The surface this nanobody covers on its target, a bacterial DUF3850 domain-containing protein, runs from a strand near the N-terminus into a short helix and takes in neighbouring strands and an acidic loop. It offers a mix of hydrophobic side chains, charges and exposed backbone.

Target sequence: MIHQLKVLPDYYQAVIDRRKTFEIRKNDRDFQVGDLVILKEFDGAEFTKRNAKAQITYICDYAQSEDYVVFSIKLIEIGSGRECQNVLT

Starting nanobody (VHH): EVQLVESGGGLVQAGGSLGLSCSASGLILSGNLVGWYRQAPGKQREFVARILGSGSTKYADTVKGRFTISRDNAKNTVYLQMNSLKPEDTAVYYCSSIVGHDHQYWGQGTLVTVSS

The predicted pose of the binder on its target:
């Protein structure tokens, strides 16, 4: 499954810098390990040209607010607009 | 619960200035995107300005050079200073904060009327 997720600029930057390797989200999408996420940067006014593709590698709901999960991601591609650049890990 | 409360709206003559405030309870604004949006009668809500947790700012082209967004973390308050006001700036102004990535909270709005 592929999920498109809005990401604010400071968090987007942390993800592509590989400082942030997780997401905390309401599980309204039935996230599964192995699913792909497209992180789309939104700056408060508009979606920017920046997108990133990652894969969910682990999911946990321990000690979370009701209906929230924490999932880890492995960054696959960093893109701009419709293009994603492959990123070797 | 989370509440955003705008204040400072009113009637002002064209060319004048007005300062808006947005105070929050149940939410710490300093780490979140906080923005000002406005809606004139019969029009869609439009972006005015926002400030990121990092302090980075962005303005709509129609307000650049006239409006300034700022934040006072100690007071958990965001401000919009509006200078050189025009009748076209007449609208209800909303404070909004986006928490995490998806959950957007809105204030009730404050009316700004700019007379000719």
């Amino acid at each position: 499954m592929i999920h498109q997720l809005k990401v604010l600029p400071d968090y987007y930057q942390a993800v592509i810098d590989r400082r942030k390797t997780f997401e905390i989200r309401k599980n309204d999408r039935d996230f599964q390990v192995g699913d792909l996420v497209i992180l789309k940067e939104f700056d408060g006014a508009e979606f920017t040209k920046r997108n990133a593709k990652a894969q969910i590698t682990y999911i946990c709901d321990y000690a979370q607010s009701e209906d929230y999960v924490v999932f880890s991601i492995k960054l696959i591609e960093i893109g701009s607009g419709r293009e994603c650049q492959n990123v070797l890990t | 619960e989370v509440q955003l409360v705008e204040s400072g709206g009113g009637l002002v003559q064209a060319g004048g200035s007005l300062g808006l405030s947005c105070s929050a309870s149940g939410l710490i604004l300093s780490g979140n995107l906080v923005g000002w949006y406005r809606q004139a009668p019969g029009k869609q809500r439009e972006f005015v300005a926002r400030i990121l947790g990092s302090g980075s700012t962005k303005y709509a082209d129609t307000v650049k050079g006239r409006f300034t967004i700022s934040r006072d973390n100690a007071k958990n308050t965001v401000y919009l200073q509006m200078n050189s006001l025009k009748p076209e700036d007449t609208a209800v102004y909303y404070c909004s904060s986006i928490v995490g990535h998806d959950h957007q909270y809105w204030g009730q709005g404050t009316l700004v009327t700019v007379s000719s």

All structures and binding outcomes here are computer predictions, with nothing measured. Numbering is sequential along each chain, not an antibody scheme.

At the start, the binder's Y37, F47, R50 and K58 hold the target's D43 to E46 loop. Binder L33 and I98 rest on target L8, while L52 and S54 meet the target helix at P9 and D10. In CDR3, H101 lies against target K6, V7, Y11 and R25 and hydrogen bonds to the L8 backbone. Each candidate is made from the best design so far, which I call the baseline.

The first candidate is D102F in CDR3, and predicted binding is roughly preserved. The aspartate's salt bridge to target R25 gives way to a ring lying against target K6, V7, L8 and F42. Binder H101 gains contacts, but L33, L52 and S54 each lose one, so gains and losses may cancel. The starting design stays the baseline.

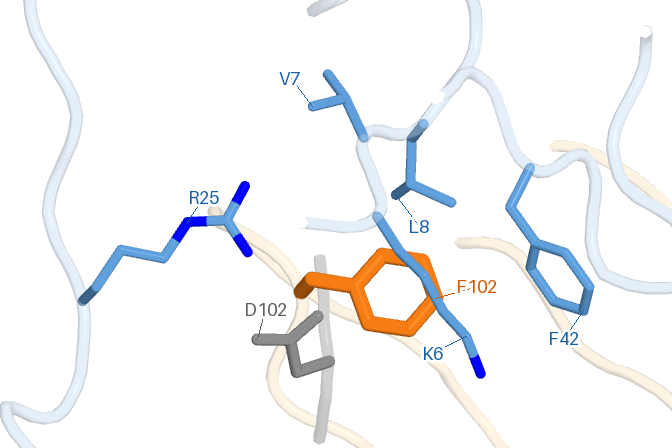
D102F with target K6, V7, L8, R25 and F42, showing the old side chain in gray, the new one in orange and target residues in blue. These views use one predicted model apiece and draw its polar contacts as dashes; a bond that most other predictions lack is treated as absent in the text.

Next door comes H101R, and in silico its affinity declines relative to the baseline. Histidine fits between the target's strands and helix, whereas the arginine variant cannot be placed reliably. A long cation may be unwelcome near target K6 and R25. The change is dropped.

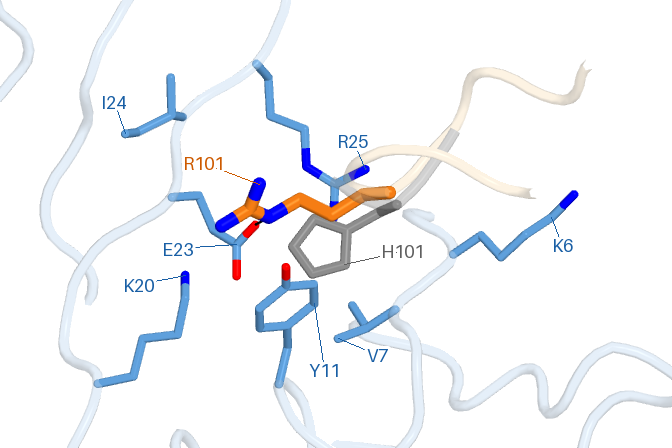
H101R among target K6, V7, Y11, K20 and R25.

Pairing G31R in CDR1 with H101S is expected to strengthen the complex. Serine keeps the hydrogen bond to the target L8 backbone and the contact with V7, giving up the rest of histidine's packing. Binder R31 just grazes target Y11, where glycine had no steady contact, and L52 picks up target D10. A smaller residue at 101 may seat more easily, but neither change is tested alone. Both enter the baseline.

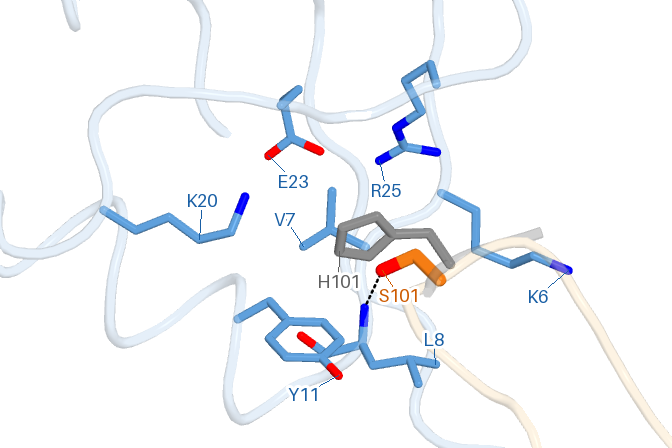
H101S beside target K6, V7, L8, Y11 and R25.

With R50N in CDR2 and S101Y, the modelled interaction is disfavoured. Both original residues hydrogen bond to target backbone, R50 at D43 and S101 at L8, and the variant has no dependable binding geometry. Asparagine might be too short, or tyrosine too bulky. Neither is kept.

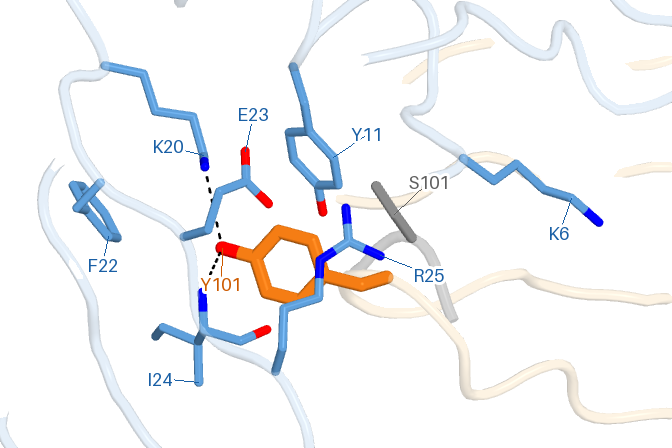
S101Y near target K6, Y11, K20, I24 and R25.

Against the baseline, V99T plus D102F in CDR3 is computed to be far better. Binder D102 by now only brushes target R25, K26 and Y68, while phenylalanine covers target K6, V7, L8 and F42, a largely nonpolar patch suited to a ring. Position 99 goes from no steady contact to skimming target L8, and S101 moves its hydrogen bond to the target I24 backbone.

D102F was neutral earlier, so what differs? There is no longer a salt bridge to sacrifice, which may matter, but V99T could also contribute. Both changes are carried forward.

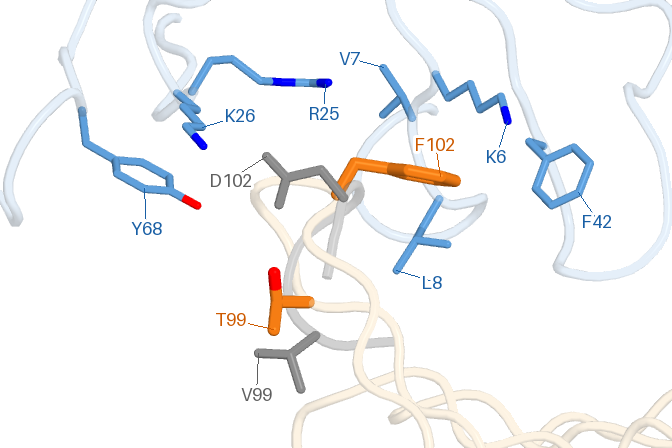
D102F and V99T with target K6, V7, L8, R25, F42 and Y68.

Under H103D, also in CDR3, predicted binding is improved. Histidine hydrogen bonds to target Y68, and aspartate keeps that bond while also settling against the tyrosine. A compact carboxylate is a good partner for a phenolic hydroxyl, which plausibly explains the gain. This becomes the baseline.

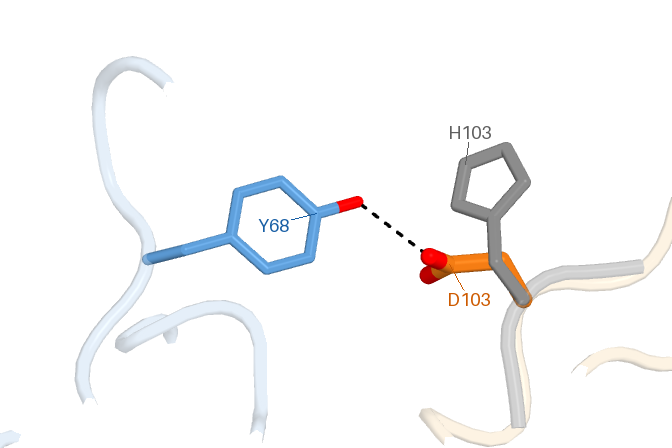
H103D next to target Y68.

The R50Y candidate's computed affinity falls far below the baseline's. Tyrosine touches target D43 but loses arginine's hydrogen bond to its backbone. Binder F47 also loses packing on target G44, and K58 on target D43 and A45. Arginine's charge and hydrogen bond donors seem to help organise the grip on this acidic loop, and R50 stays.

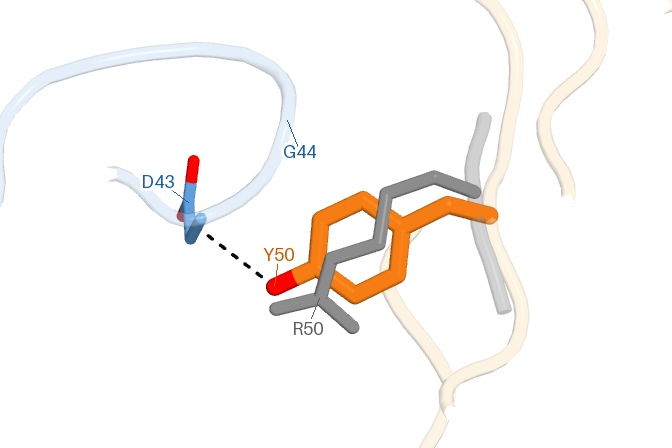
R50Y beside target D43 and G44.

L52R in CDR2 with G100L in CDR3 is expected to weaken the complex. Arginine keeps leucine's contact with target P9 and adds a salt bridge to D10, while L100 leans on target Y11, which glycine hardly reached. The binder's R31 backbone also bonds to that tyrosine. However, S54 loses a hydrogen bond to target D10, and F102 slips off target V7. The new contacts may cost more than they return, and the pair is discarded.

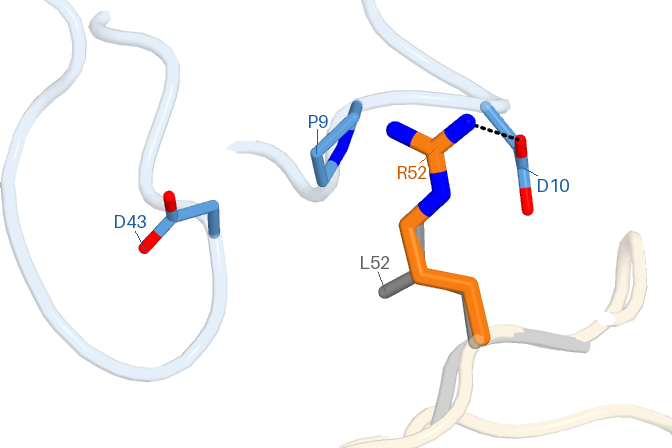
L52R with target P9, D10 and D43.

With L33E in CDR1, S101N and D103Y together, the predicted interaction is strongly disfavoured. In the baseline, L33 sits on target L8 and G44, S101 bonds to target I24, and D103 to target Y68. No trustworthy arrangement emerges for the variant. A charge against the target's leucine is one suspect, but the three changes cannot be separated, and none is retained.

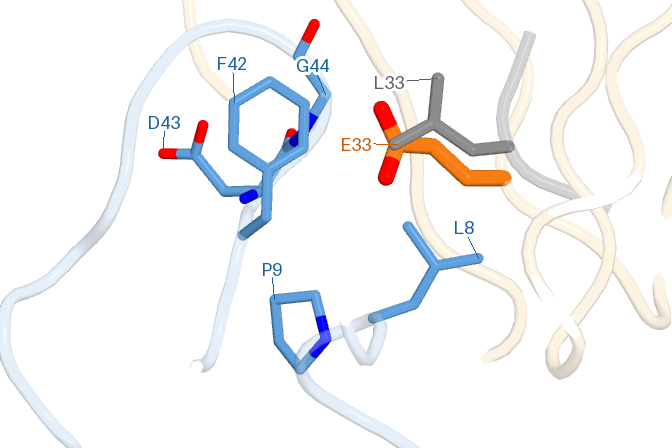
L33E near target L8, P9, F42, D43 and G44.

Compared with the baseline, L33I plus S101D is modelled as far worse. Again there is no reliable structure to show what becomes of the contacts with target L8, G44 and I24. Isoleucine branches closer to the backbone than leucine and may fit poorly, while aspartate adds charge and cannot donate a hydrogen bond as serine's hydroxyl does. Either could be responsible. The baseline stands.

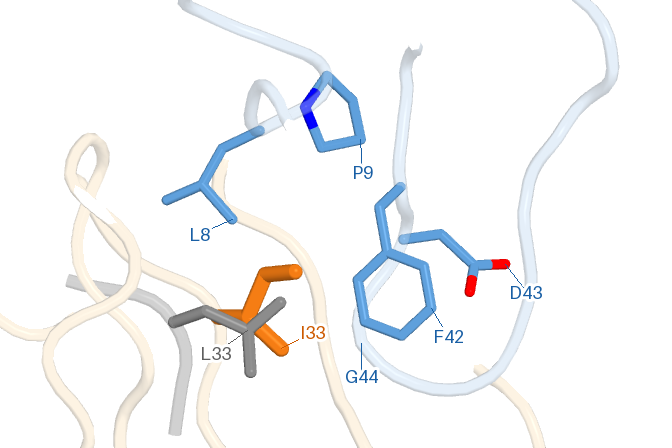
L33I with target L8, P9, F42, D43 and G44.

Predicted binding under L52Y and G53L, both in CDR2, is severely impaired. Binder L52 normally rests on target P9, with G53 just reaching target D10. The variant finds no convincing placement, perhaps because two larger neighbours crowd the helix or because the turn needs glycine's flexibility. Both changes are dropped.

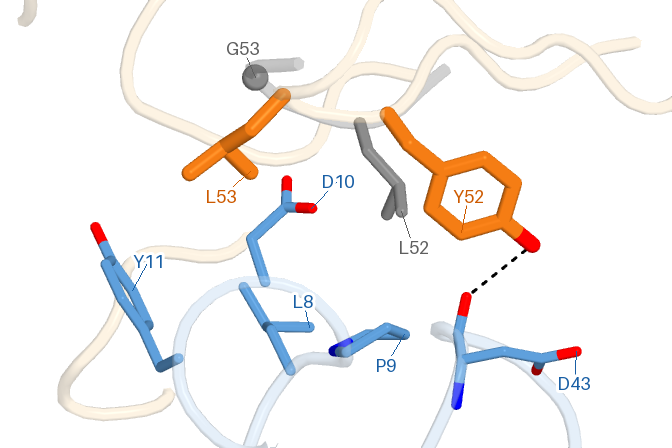
L52Y and G53L beside target L8, P9, D10 and Y11.

In silico, the affinity of G100E with S101N declines relative to the baseline. Glutamate turns glycine's faint touch on target Y11 into real packing and forms a salt bridge with target K20. Asparagine lies against target I24 but loses serine's hydrogen bond to its backbone. A poorer fit at 101 may outweigh the new bridge, and this candidate is set aside.

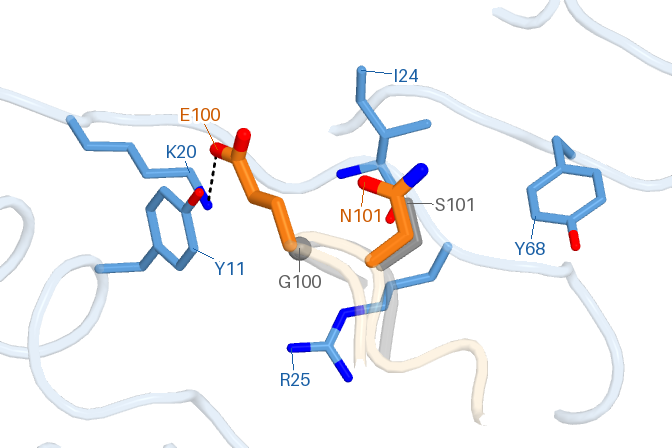
S101N and G100E with target Y11, K20, I24, R25 and Y68.

K58R in CDR2, with I98T and F102I in CDR3, is expected to weaken the complex greatly. In the baseline, K58 forms salt bridges with target D43 and E46, I98 rests on target L8, and F102 covers the patch around that leucine. The variant cannot be positioned with any certainty. Shrinking two hydrophobic side chains might uncover the patch, or arginine might fit the loop less well than lysine. None of the three is kept.

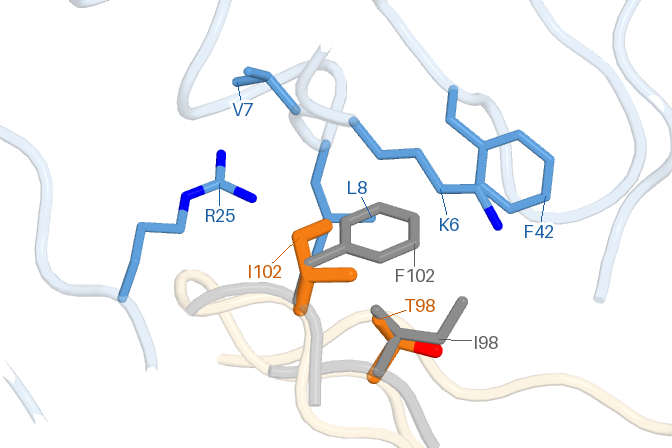
F102I and I98T with target K6, V7, L8, R25 and F42.

With V34T in CDR1 plus G100E and Q104E in CDR3, the modelled interaction is favoured. E100 again engages target Y11 and K20, this time with S101 in place. The binder's R31 backbone bonds to target Y11, L33 gains target D43, and L52 gains target D10. Positions 34 and 104 make no steady target contact before or after, though they could act indirectly. This suggests, without proving, that S101N was the liability in the earlier G100E candidate. All three changes join the baseline.

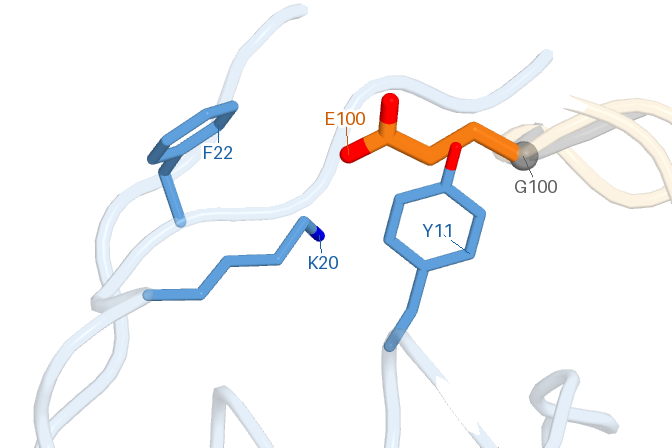
G100E beside target Y11, K20 and F22.

Against the baseline, F102E is computed to be far worse. Glutamate makes salt bridges with target R25 and R29, stays against K6 and bonds to its backbone, but abandons target V7, L8 and F42. Charge pairs, which pay a price for shedding water, apparently cannot replace that hydrophobic cover. F102 stays.

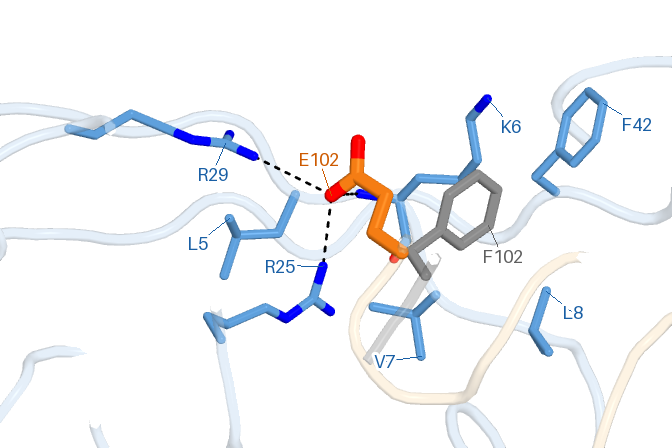
F102E with target K6, V7, L8, R25, R29 and F42.

Predicted binding under L52V, I98Y and S101A is roughly preserved. Valine keeps leucine's contacts with target P9 and D10, and tyrosine rests on target L8 as isoleucine does. Alanine loses serine's hydrogen bond and only skims target I24, R25 and Y68. Small size may matter more than that bond at 101, although the changes could offset each other. The baseline is unchanged.

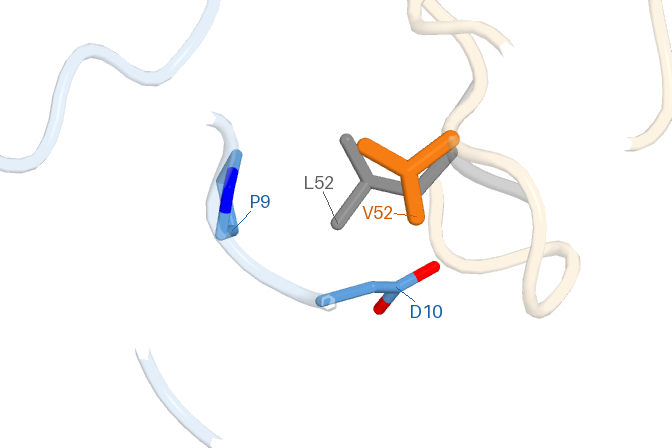
L52V beside target P9 and D10.

The best design overall carries G31R, V34T, V99T, G100E, H101S, D102F, H103D and Q104E. It is predicted to bind far better than the start, with a confidently modelled interface.

Final nanobody: EVQLVESGGGLVQAGGSLGLSCSASGLILSRNLTGWYRQAPGKQREFVARILGSGSTKYADTVKGRFTISRDNAKNTVYLQMNSLKPEDTAVYYCSSITESFDEYWGQGTLVTVSS

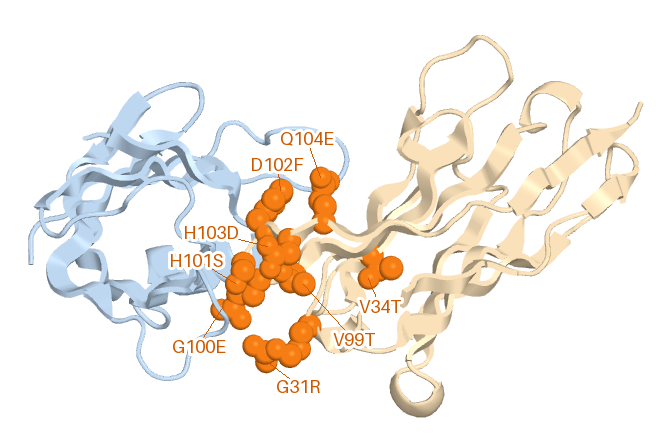
The final complex, with the target in pale blue, the binder in pale orange and side chains that differ from the start as orange spheres.

For this target, the predictions favour hydrophobic cover around its L8, supplied by binder F102, L33 and a large residue at 98. Swapping the ring at 102 for glutamate is costly even with salt bridges on offer. They also favour keeping binder R50 and K58, alongside Y37 and F47, on the target's acidic loop. At the target's P9 and D10, the preferred arrangement is a modest aliphatic residue at binder 52 followed by G53 and S54, and candidates that add bulk there fare worse.

In CDR3, the predictions favour aspartate at 103 against target Y68 and, with less direct evidence, glutamate at 100 against target Y11 and K20. Position 101 looks best kept as small as serine or alanine. Every candidate that introduces something larger there is predicted to bind more weakly, though most carry other changes too.